Designing an antibody against a bacterial response regulator

The target was a bacterial response regulator, possibly just one domain of it. The site was a helical surface, acidic at one end and more hydrophobic further along, with neighbouring loops.

Target sequence: MATKLLLVEDDDDVREVLTLALHLDSEIHLTTYNSGEAALSDIKKRRLAFDIALLDYRLPGMTGIELHKELRRLPACSNLATVIITASLGKEYVALFQAENIAGLIPKPFDVLSVASELRALTQTRRPKEASIKWLTSKMRTSS

Starting antibody Fv: VH: EVQLLESGGGLVQPGGSLRLSCAASGFTFEDHDMNWVRQAPGKGLEWVSSIKDDSETIYYADSVKGRFTISRDNSKNTLYLQMNSLRAEDTAVYYCAGSDRVIQVFVWGQGTTVTVSS VL: DIQMTQSPSSLSASVGDRVTITCRSSQRIYLFLNWYQQKPGKAPKLLIFVVIKLQSGVPSRFRGSGSETDFTLTISGLQPEDSATYYCQQFRRQPLTFGGGTKVEIK

A model of the two together, with the target as the first chain:
């Protein structure tokens, strides 16, 4: 069963590398956008549905949290599990993410090759009523 | 089984023209990017041209730009390369190659030989 | 254009040896790199894709590594059938470009 995954990332390099890594996973159906506004407009127009959203926290014009909240208002995305990619990991951000019912966090920098399997695991386990934020594992790749 | 079968190679004089064809089977042709890659005798692989699955997004190596035209007919599962103003340095085995639109790994045909000599 | 520099251009090694082939890009290509094996008179065949992923049917003695600009193909326990020319290929940006090739011969 294919997992419908939404990626919203404004950085072209990050988006393209994530697209490559996620495409390697045959159980993921990926849809990508380079802004929150483009995502909302197209998702509403085409009535698209997703199981997971992978959102950069800092997007032009809005945050990934603001985008998450807008997506959850759409009928096809009311049960969306949102994972935030962020360099902002202080306690105040974690508390904000938990209050907004974010399903997981990916701290920057991260190992893009492990992300697909970790994201699919979120949808294969029914989210409990009292869900806690899942810290997804990241691994530094050594630059040469 | 995926098959890519090139044809249309041969001997031609400098300044002449040839049209290469590549018949594809065993995969959904219209969902793949298509490519030509050549290999001169005793030399390495040189990418020549690509055409995306939309049949409109096209790229050429500088060495062939303006002389070669890539095209595809998705209804016939066929890739083409029109080669005009041929030069001796175009002498090579020409491979047809299909690729996924995201991970551009090549699945290769057998090649067809083009010899340009006076 | 992204230039791919492959080294060595040729090497000679004995059965059982560990050989290393390197490929360096002129620009960052992250993980957008494949390796091909070509035997004389044959079309190239995919060996490794996305730096590290072994194509189905390729023996585990082949291993890819690297990222960004520096990449390595390693053959651990060289076999006679590994005598071939090996090419890296980047797919980060058009035009898609190949390394110059590394010819591996058995002593």
């Amino acid at each position: 069963m294919a997992t419908k995954l939404l990626l919203v990332e404004d950085d072209d390099d990050v988006r393209e590398v994530l697209t490559l890594a996620l495409h390697l996973d045959s159980e993921i159906h990926l849809t990508t956008y380079n802004s929150g506004e483009a995502a909302l407009s197209d998702i509403k127009k085409r009535r698209l549905a997703f199981d997971i959203a992978l959102l950069d926290y800092r997007l032009p014009g809005m945050t990934g949290i603001e985008l998450h909240k807008e997506l959850r208002r759409l009928p096809a995305c009311s049960n969306l599990a949102t994972v935030i990619i962020t360099a902002s990991l202080g306690k105040e951000y974690v508390a904000l993410f938990q209050a907004e019912n974010i399903a997981g966090l990916i701290p920057k920098p991260f190992d893009v090759l492990s992300v697909a399997s970790e994201l699919r695991a979120l949808t294969q386990t029914r989210r409990p009523k009292e869900a806690s934020i899942k810290w997804l594992t990241s691994k530094m790749r050594t630059s040469s | 089984e995926v098959q890519l079968l090139e044809s249309g190679g041969g001997l031609v004089q400098p300044g002449g023209s040839l049209r290469l064809s590549c018949a594809a089977s065993g995969f959904t042709f219209e969902d793949h990017d298509m490519n030509w890659v050549r290999q001169a005798p005793g030399k390495g692989l040189e990418w020549v041209s690509s055409i995306k699955d939309d049949s409109e997004t096209i790229y050429y190596a500088d060495s062939v730009k303006g002389r070669f035209t890539i095209s595809r007919d998705n209804s016939k599962n066929t890739l083409y390369l029109q080669m005009n103003s041929l030069r001796a340095e175009d002498t090579a085995v020409y491979y047809c190659a299909g690729s996924d639109r995201v991970i551009q790994v090549f699945v290769w045909g057998q090649g067809t030989t083009v010899t340009v000599s006076s | 254009d992204i230039q791919m520099t492959q080294s060595p251009s040729s090497l000679s090694a004995s059965v059982g040896d560990r050989v290393t082939i390197t490929c360096r890009s002129s620009q960052r290509i992250y993980l957008f790199l494949n390796w091909y094996q070509q035997k004389p008179g044959k079309a190239p065949k995919l060996l490794i894709f996305v730096v590290i992923k072994l194509q189905s049917g390729v023996p585990s003695r082949f291993r890819g590594s690297g990222s960004e600009t520096d990449f390595t193909l390693t053959i651990s326990g060289l076999q006679p059938e590994d005598s071939a020319t090996y090419y890296c290929q980047q797919f980060r940006r058009q035009p898609l470009t190949f390394g110059g090739g590394t010819k591996v011969e058995i002593k």

HC and LC mark the antibody's heavy and light chains, each numbered sequentially; unmarked residues are the target's. All structures and binding effects here were predicted by computer, not measured.

Initially, LC Arg92 formed salt bridges with Asp13 and Glu16, LC Phe32, Val50 and Phe91 surrounded Leu20, and the third HC loop met His23. Each mutant was built from and compared with the reference, the best design so far.

LC Ile52 to Phe with LC Arg92 to His was expected to hurt badly. No reliable complex emerged. LC Ile52 had only grazed Leu113, so the likelier cause was replacing the arginine that bridged Asp13 and Glu16 with a shorter, mostly neutral histidine.

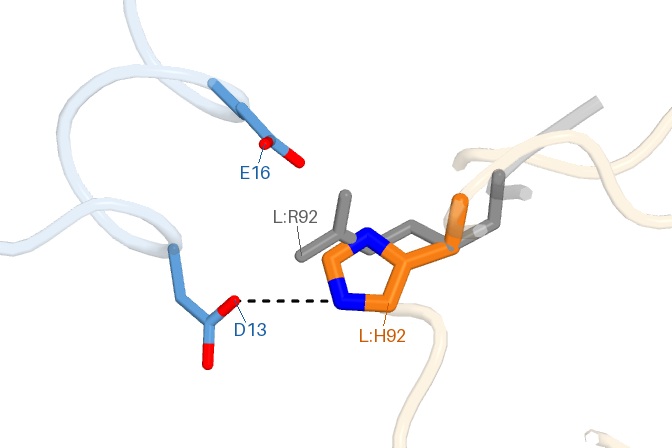
LC Arg92 to His near Asp13 and Glu16, with the old side chain gray, the new one orange and target residues blue. Throughout, dashed lines are the polar contacts of just the one model drawn; only those that persist from model to model count as bonds in the text.

HC Phe106 to Arg and LC Tyr30 to Leu were expected to help, and became the reference. LC Leu30 stayed against Asp13 and Val17 without tyrosine's hydrogen bond to Asp13; HC position 106 made no lasting contact either way. The antibody shifted, and HC Arg101 took over hydrogen bonding to His23 from HC Asp100. Neither edit could be credited alone.

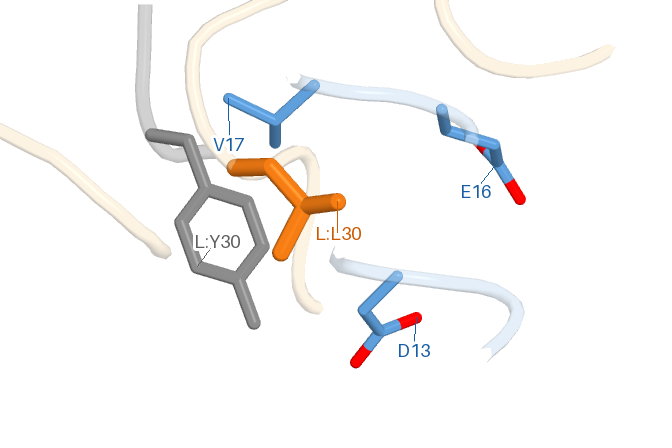
LC Tyr30 to Leu beside Asp13, Glu16 and Val17.

Combining HC Glu30 to Ser, HC Asp33 to Asn and LC Gln94 to Tyr was expected to hurt greatly. None of these positions held the target before or after. The pose moved, however, and HC Arg101 lost its hydrogen bonds to His23, suggesting an indirect effect.

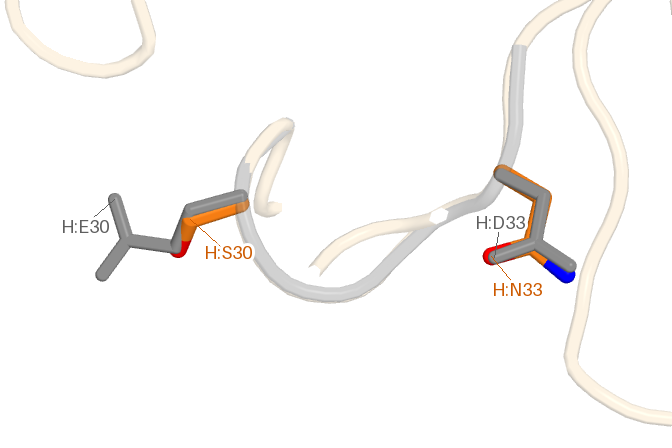
HC Glu30 to Ser and HC Asp33 to Asn, with the old binder overlaid on the new pose and no target residue nearby.

LC Phe32 to Tyr plus LC Val50 to Leu was expected to hurt severely. Both original residues lay against Leu20, and the phenylalanine also against Glu16. The mutant could not be placed reliably; perhaps this snug patch had no room for larger side chains.

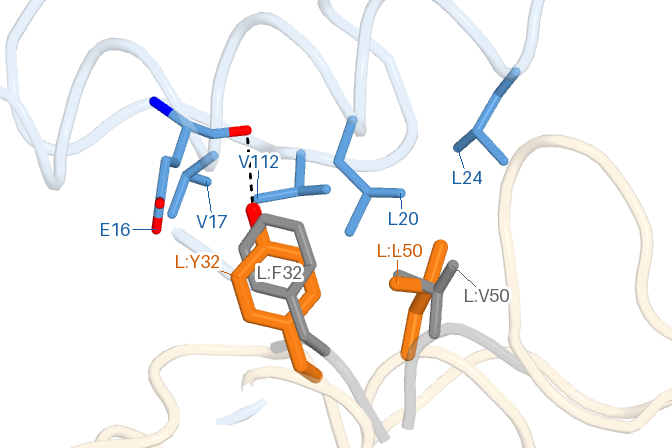
LC Phe32 to Tyr and LC Val50 to Leu around Glu16, Val17 and Leu20.

With HC Arg101 to Leu and LC Arg92 to Asn, the changes were expected to hurt sharply, leaving the pose uncertain. Leucine's side chain could not reproduce arginine's hydrogen bonds to the backbone of His23 and Ile28, and asparagine had no charge for Asp13 and Glu16.

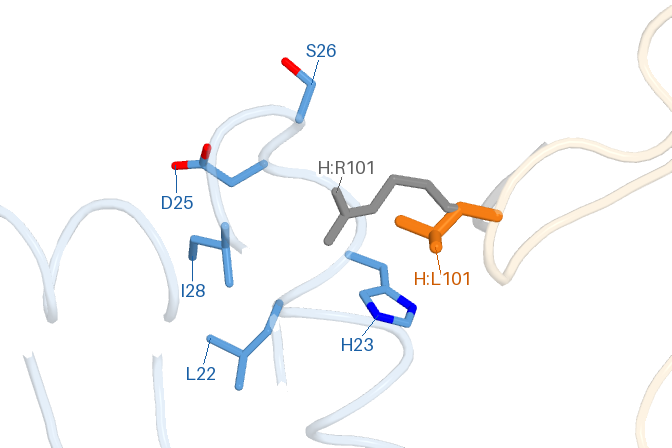
HC Arg101 to Leu, overlaid on the earlier pose near His23, Asp25 and Ile28.

LC Leu31 to Ala, LC Phe49 to Leu and LC Phe91 to Tyr were together expected to hurt a great deal. The originals had touched Val112, Leu24 (lightly) and Leu20, respectively. No dependable pose remained, possibly because hydrophobic cover shrank while a hydroxyl arrived near Leu20.

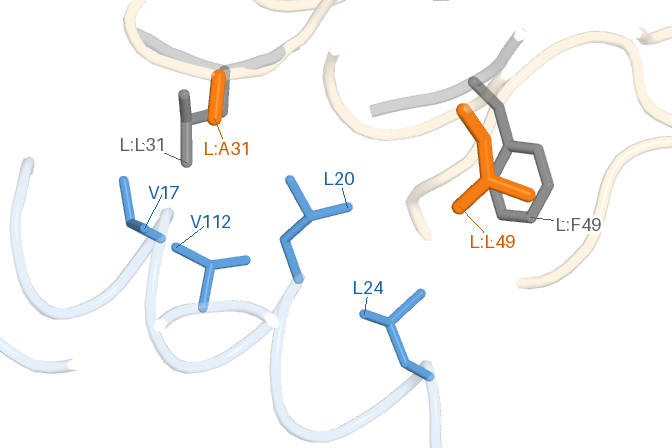
LC Leu31 to Ala and LC Phe49 to Leu near Leu20, Leu24 and Val112.

HC Arg101 to Lys, HC Val102 to Leu and LC Arg92 to Asn were expected to hurt heavily. Lysine kept the charge but offered fewer hydrogen-bond donors, and leucine enlarged a residue nestled against His23 and Leu24. The placement was unreliable, and losing the LC salt bridges might alone have explained it.

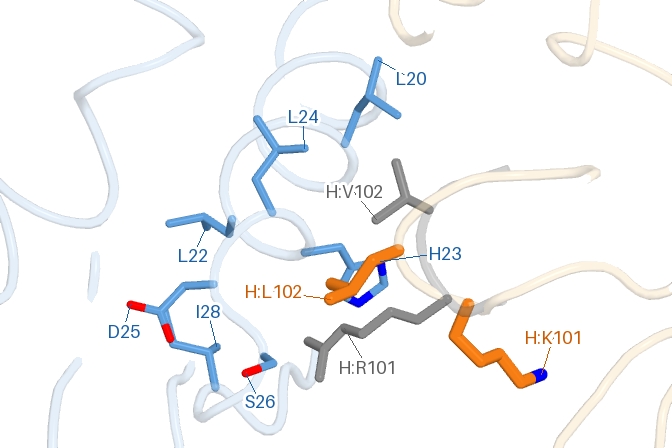
HC Arg101 to Lys and HC Val102 to Leu, overlaid on the earlier pose around His23, Leu24 and Ile28.

The mutant carrying HC Val102 to Asn, LC Leu30 to Met and LC Arg92 to Asn was expected to hurt markedly. Its pose was unresolved. It made the residue beside Leu24 polar and the one beside Val17 more flexible, but again also removed the charge facing Asp13 and Glu16.

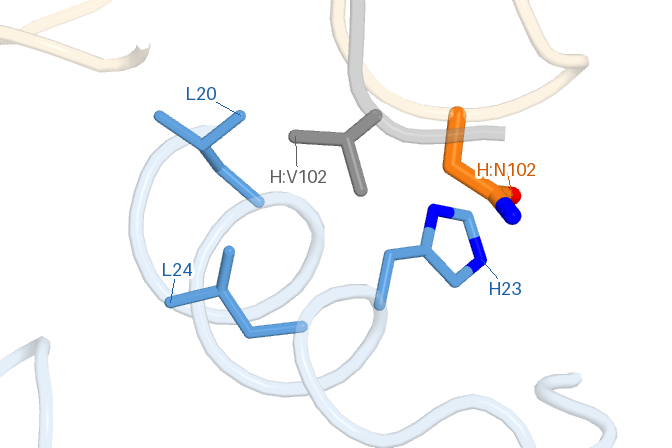
HC Val102 to Asn, overlaid on the earlier pose near Leu20, His23 and Leu24.

HC Asp33 to Tyr, HC Ile103 to Pro and LC Leu30 to Arg were expected to hurt badly, yielding no credible complex. Only the leucine had held the target, at Asp13 and Val17. Arginine may have suited Val17 poorly, or proline may have distorted the HC loop.

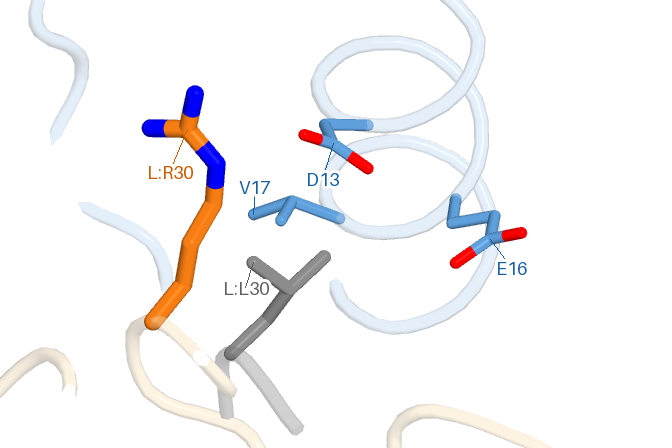
LC Leu30 to Arg near Asp13, Glu16 and Val17.

Making HC Val102 to Tyr, LC Phe32 to Met and LC Val50 to Trp was expected to hurt greatly. Large rings replaced the valines touching His23, Leu24 and Leu20, while the ring against Glu16 and Leu20 disappeared. Crowding was plausible, though no trustworthy pose confirmed it.

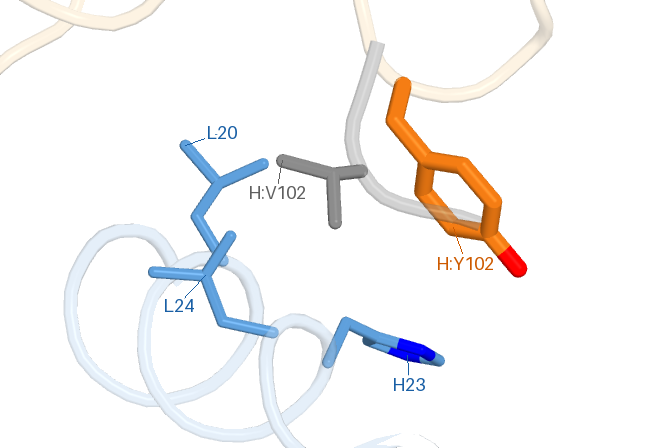
HC Val102 to Tyr near Leu20, His23 and Leu24.

LC Phe49 to Tyr with LC Arg92 to Lys was expected to hurt. Lysine retained the salt bridges to Asp13 and Glu16, while tyrosine lost a faint contact with Leu24. Arginine's broad, flat tip may have fitted the acids better, but the contacts did not settle the cause.

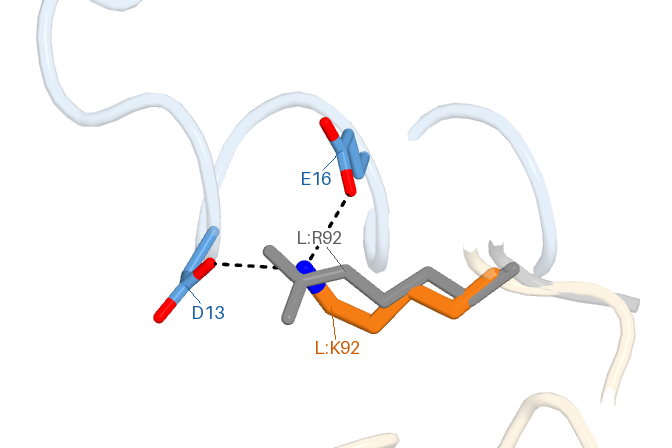
LC Arg92 to Lys facing Asp13 and Glu16.

HC Ile103 to Gly and LC Leu31 to Val were expected to help, and were carried forward. HC position 103 had no stable contact before or after; LC position 31 traded Val112 for Val17. HC Val102 reached Leu20, LC Phe32 reached Val17 and LC Phe49 settled against Leu24. Smaller side chains perhaps allowed closer hydrophobic packing, outweighing HC Arg101's lost hydrogen bonds to His23.

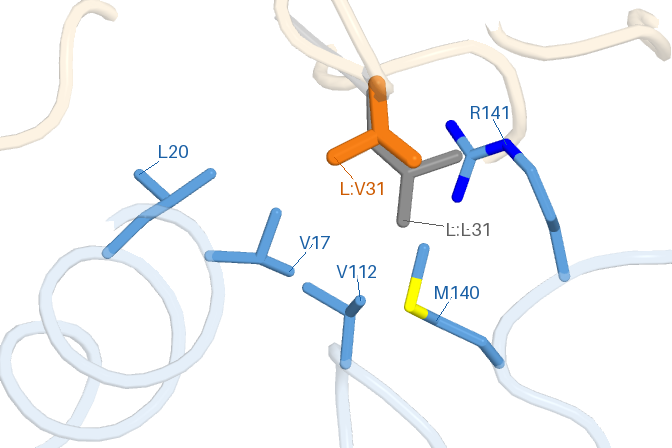
LC Leu31 to Val near Val17, Leu20 and Val112, with the old binder overlaid on the new pose.

LC Leu30 to His, LC Phe32 to Ile and LC Val51 to Trp were expected to hurt severely. The first two altered residues covering Asp13, Glu16, Val17 and Leu20; the third had no steady partner. The pose became uncertain, probably because that cover was disrupted.

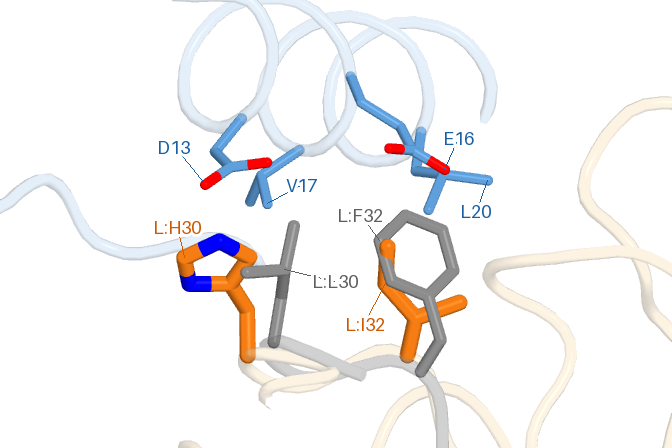
LC Phe32 to Ile and LC Leu30 to His along Asp13, Glu16, Val17 and Leu20.

Together, HC Asp31 to Ser, HC Gln104 to Ile and LC Ile52 to Ser were expected to help, giving a new reference. HC Ser31 stayed clear of the target, HC Ile104 brushed Leu24, and LC Ser52 loosened its position's contact with Leu113. LC Val50 gained Leu113 and HC Arg101 gained Ser26, while LC Phe32 lost Val17 and LC Phe49 lost Leu24. These trades did not clearly explain the gain.

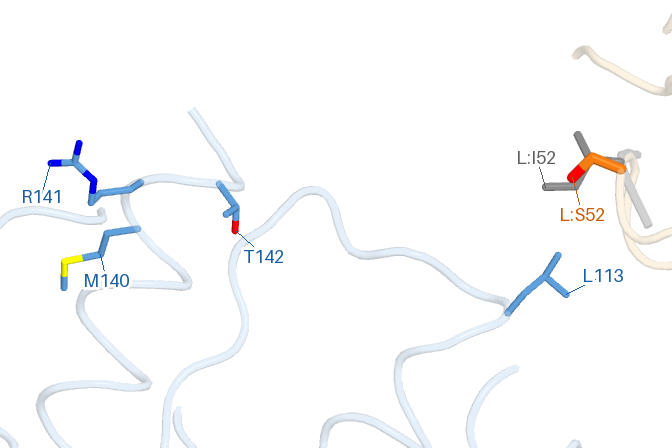
LC Ile52 to Ser near Leu113, Met140, Arg141 and Thr142.

LC Arg28 to Asn, LC Phe32 to Tyr and LC Ser52 to Ile were expected to hurt heavily. Tyrosine added a hydrogen bond to the Glu16 backbone and isoleucine regained Leu113. However, asparagine lost a salt bridge to Asp13, and HC Arg101 lost contacts with His23, Ser26 and Ile28, which apparently mattered more.

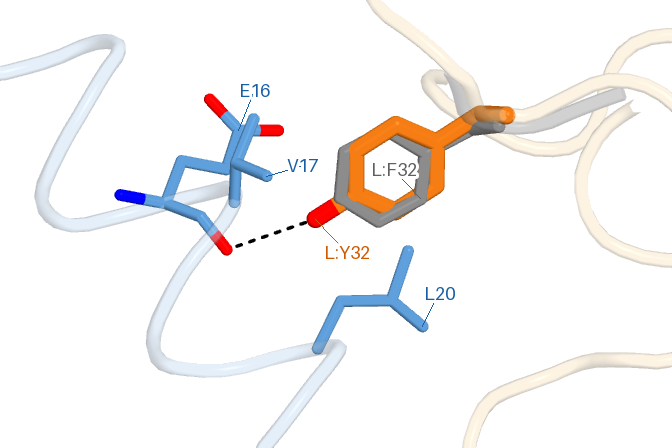
LC Phe32 to Tyr beside Glu16, Val17 and Leu20.

Pairing LC Phe32 to Ser with LC Lys53 to Arg was expected to hurt sharply. Arginine touched Leu113 as lysine had, but serine lost Glu16 and scarcely reached Leu20. The missing ring was the likeliest cause.

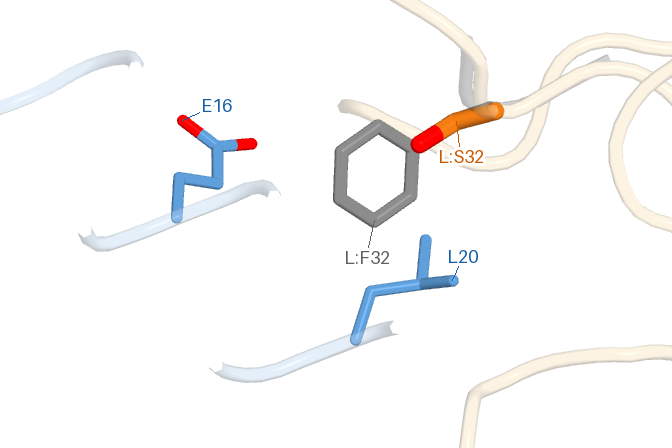
LC Phe32 to Ser near Glu16 and Leu20.

LC Leu30 to Met, LC Phe32 to Tyr and LC Arg92 to Tyr were expected to hurt greatly. All three originals had gripped the stretch from Asp13 to Leu20, and tyrosine could not replace arginine's salt bridges. No reliable pose was found.

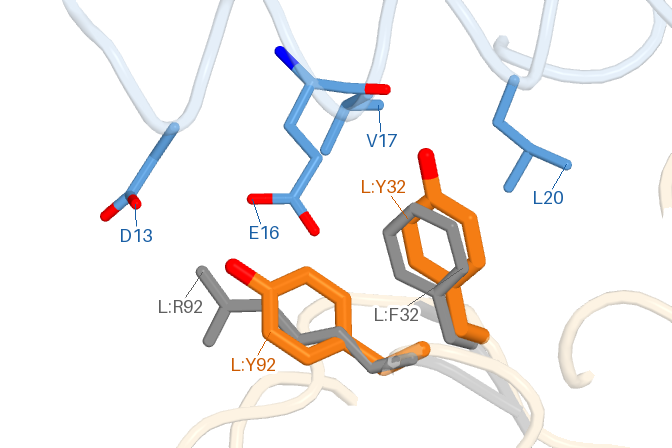
LC Phe32 to Tyr and LC Arg92 to Tyr, overlaid on the earlier pose along Asp13, Glu16, Val17 and Leu20.

The best design carried HC Ser31, Gly103, Ile104 and Arg106 with LC Leu30, Val31 and Ser52. It was predicted to be far better than the start, with a confidently modelled interface.

Final antibody Fv: VH: EVQLLESGGGLVQPGGSLRLSCAASGFTFESHDMNWVRQAPGKGLEWVSSIKDDSETIYYADSVKGRFTISRDNSKNTLYLQMNSLRAEDTAVYYCAGSDRVGIVRVWGQGTTVTVSS VL: DIQMTQSPSSLSASVGDRVTITCRSSQRILVFLNWYQQKPGKAPKLLIFVVSKLQSGVPSRFRGSGSETDFTLTISGLQPEDSATYYCQQFRRQPLTFGGGTKVEIK

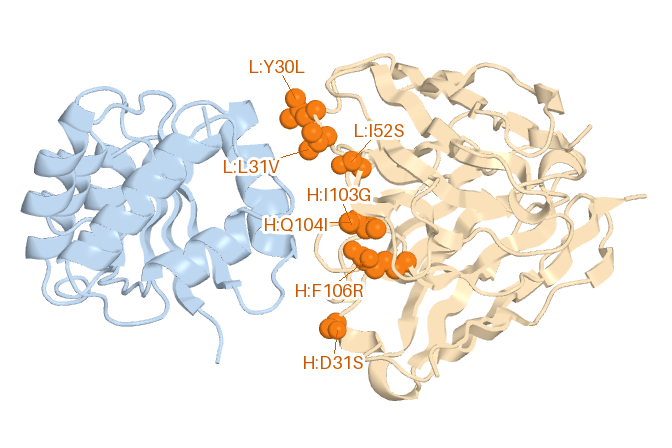
The final complex, with the target pale blue, the binder pale orange and side chains that differ from the start as orange spheres.

Because edits always came in groups, the lessons for single positions were inferences. The predictions favored positive charge facing Asp13 and Glu16, from arginines at LC 28, 92 and 93. They favored compact hydrophobic residues at LC 30 and 31 over Val17, and phenylalanines at LC 32 and 91 with valines at LC 50 and HC 102 around Leu20. HC Arg101 supplied hydrogen bonds to the backbone of His23, Asp25 and Ile28, while LC Val50 and Lys53 covered Leu113.

The predictions argued against replacing LC Arg92, LC Phe32 or HC Arg101, even with close relatives, and against enlarging the valines beside Leu20. They favored preserving that core and adjusting the residues around it.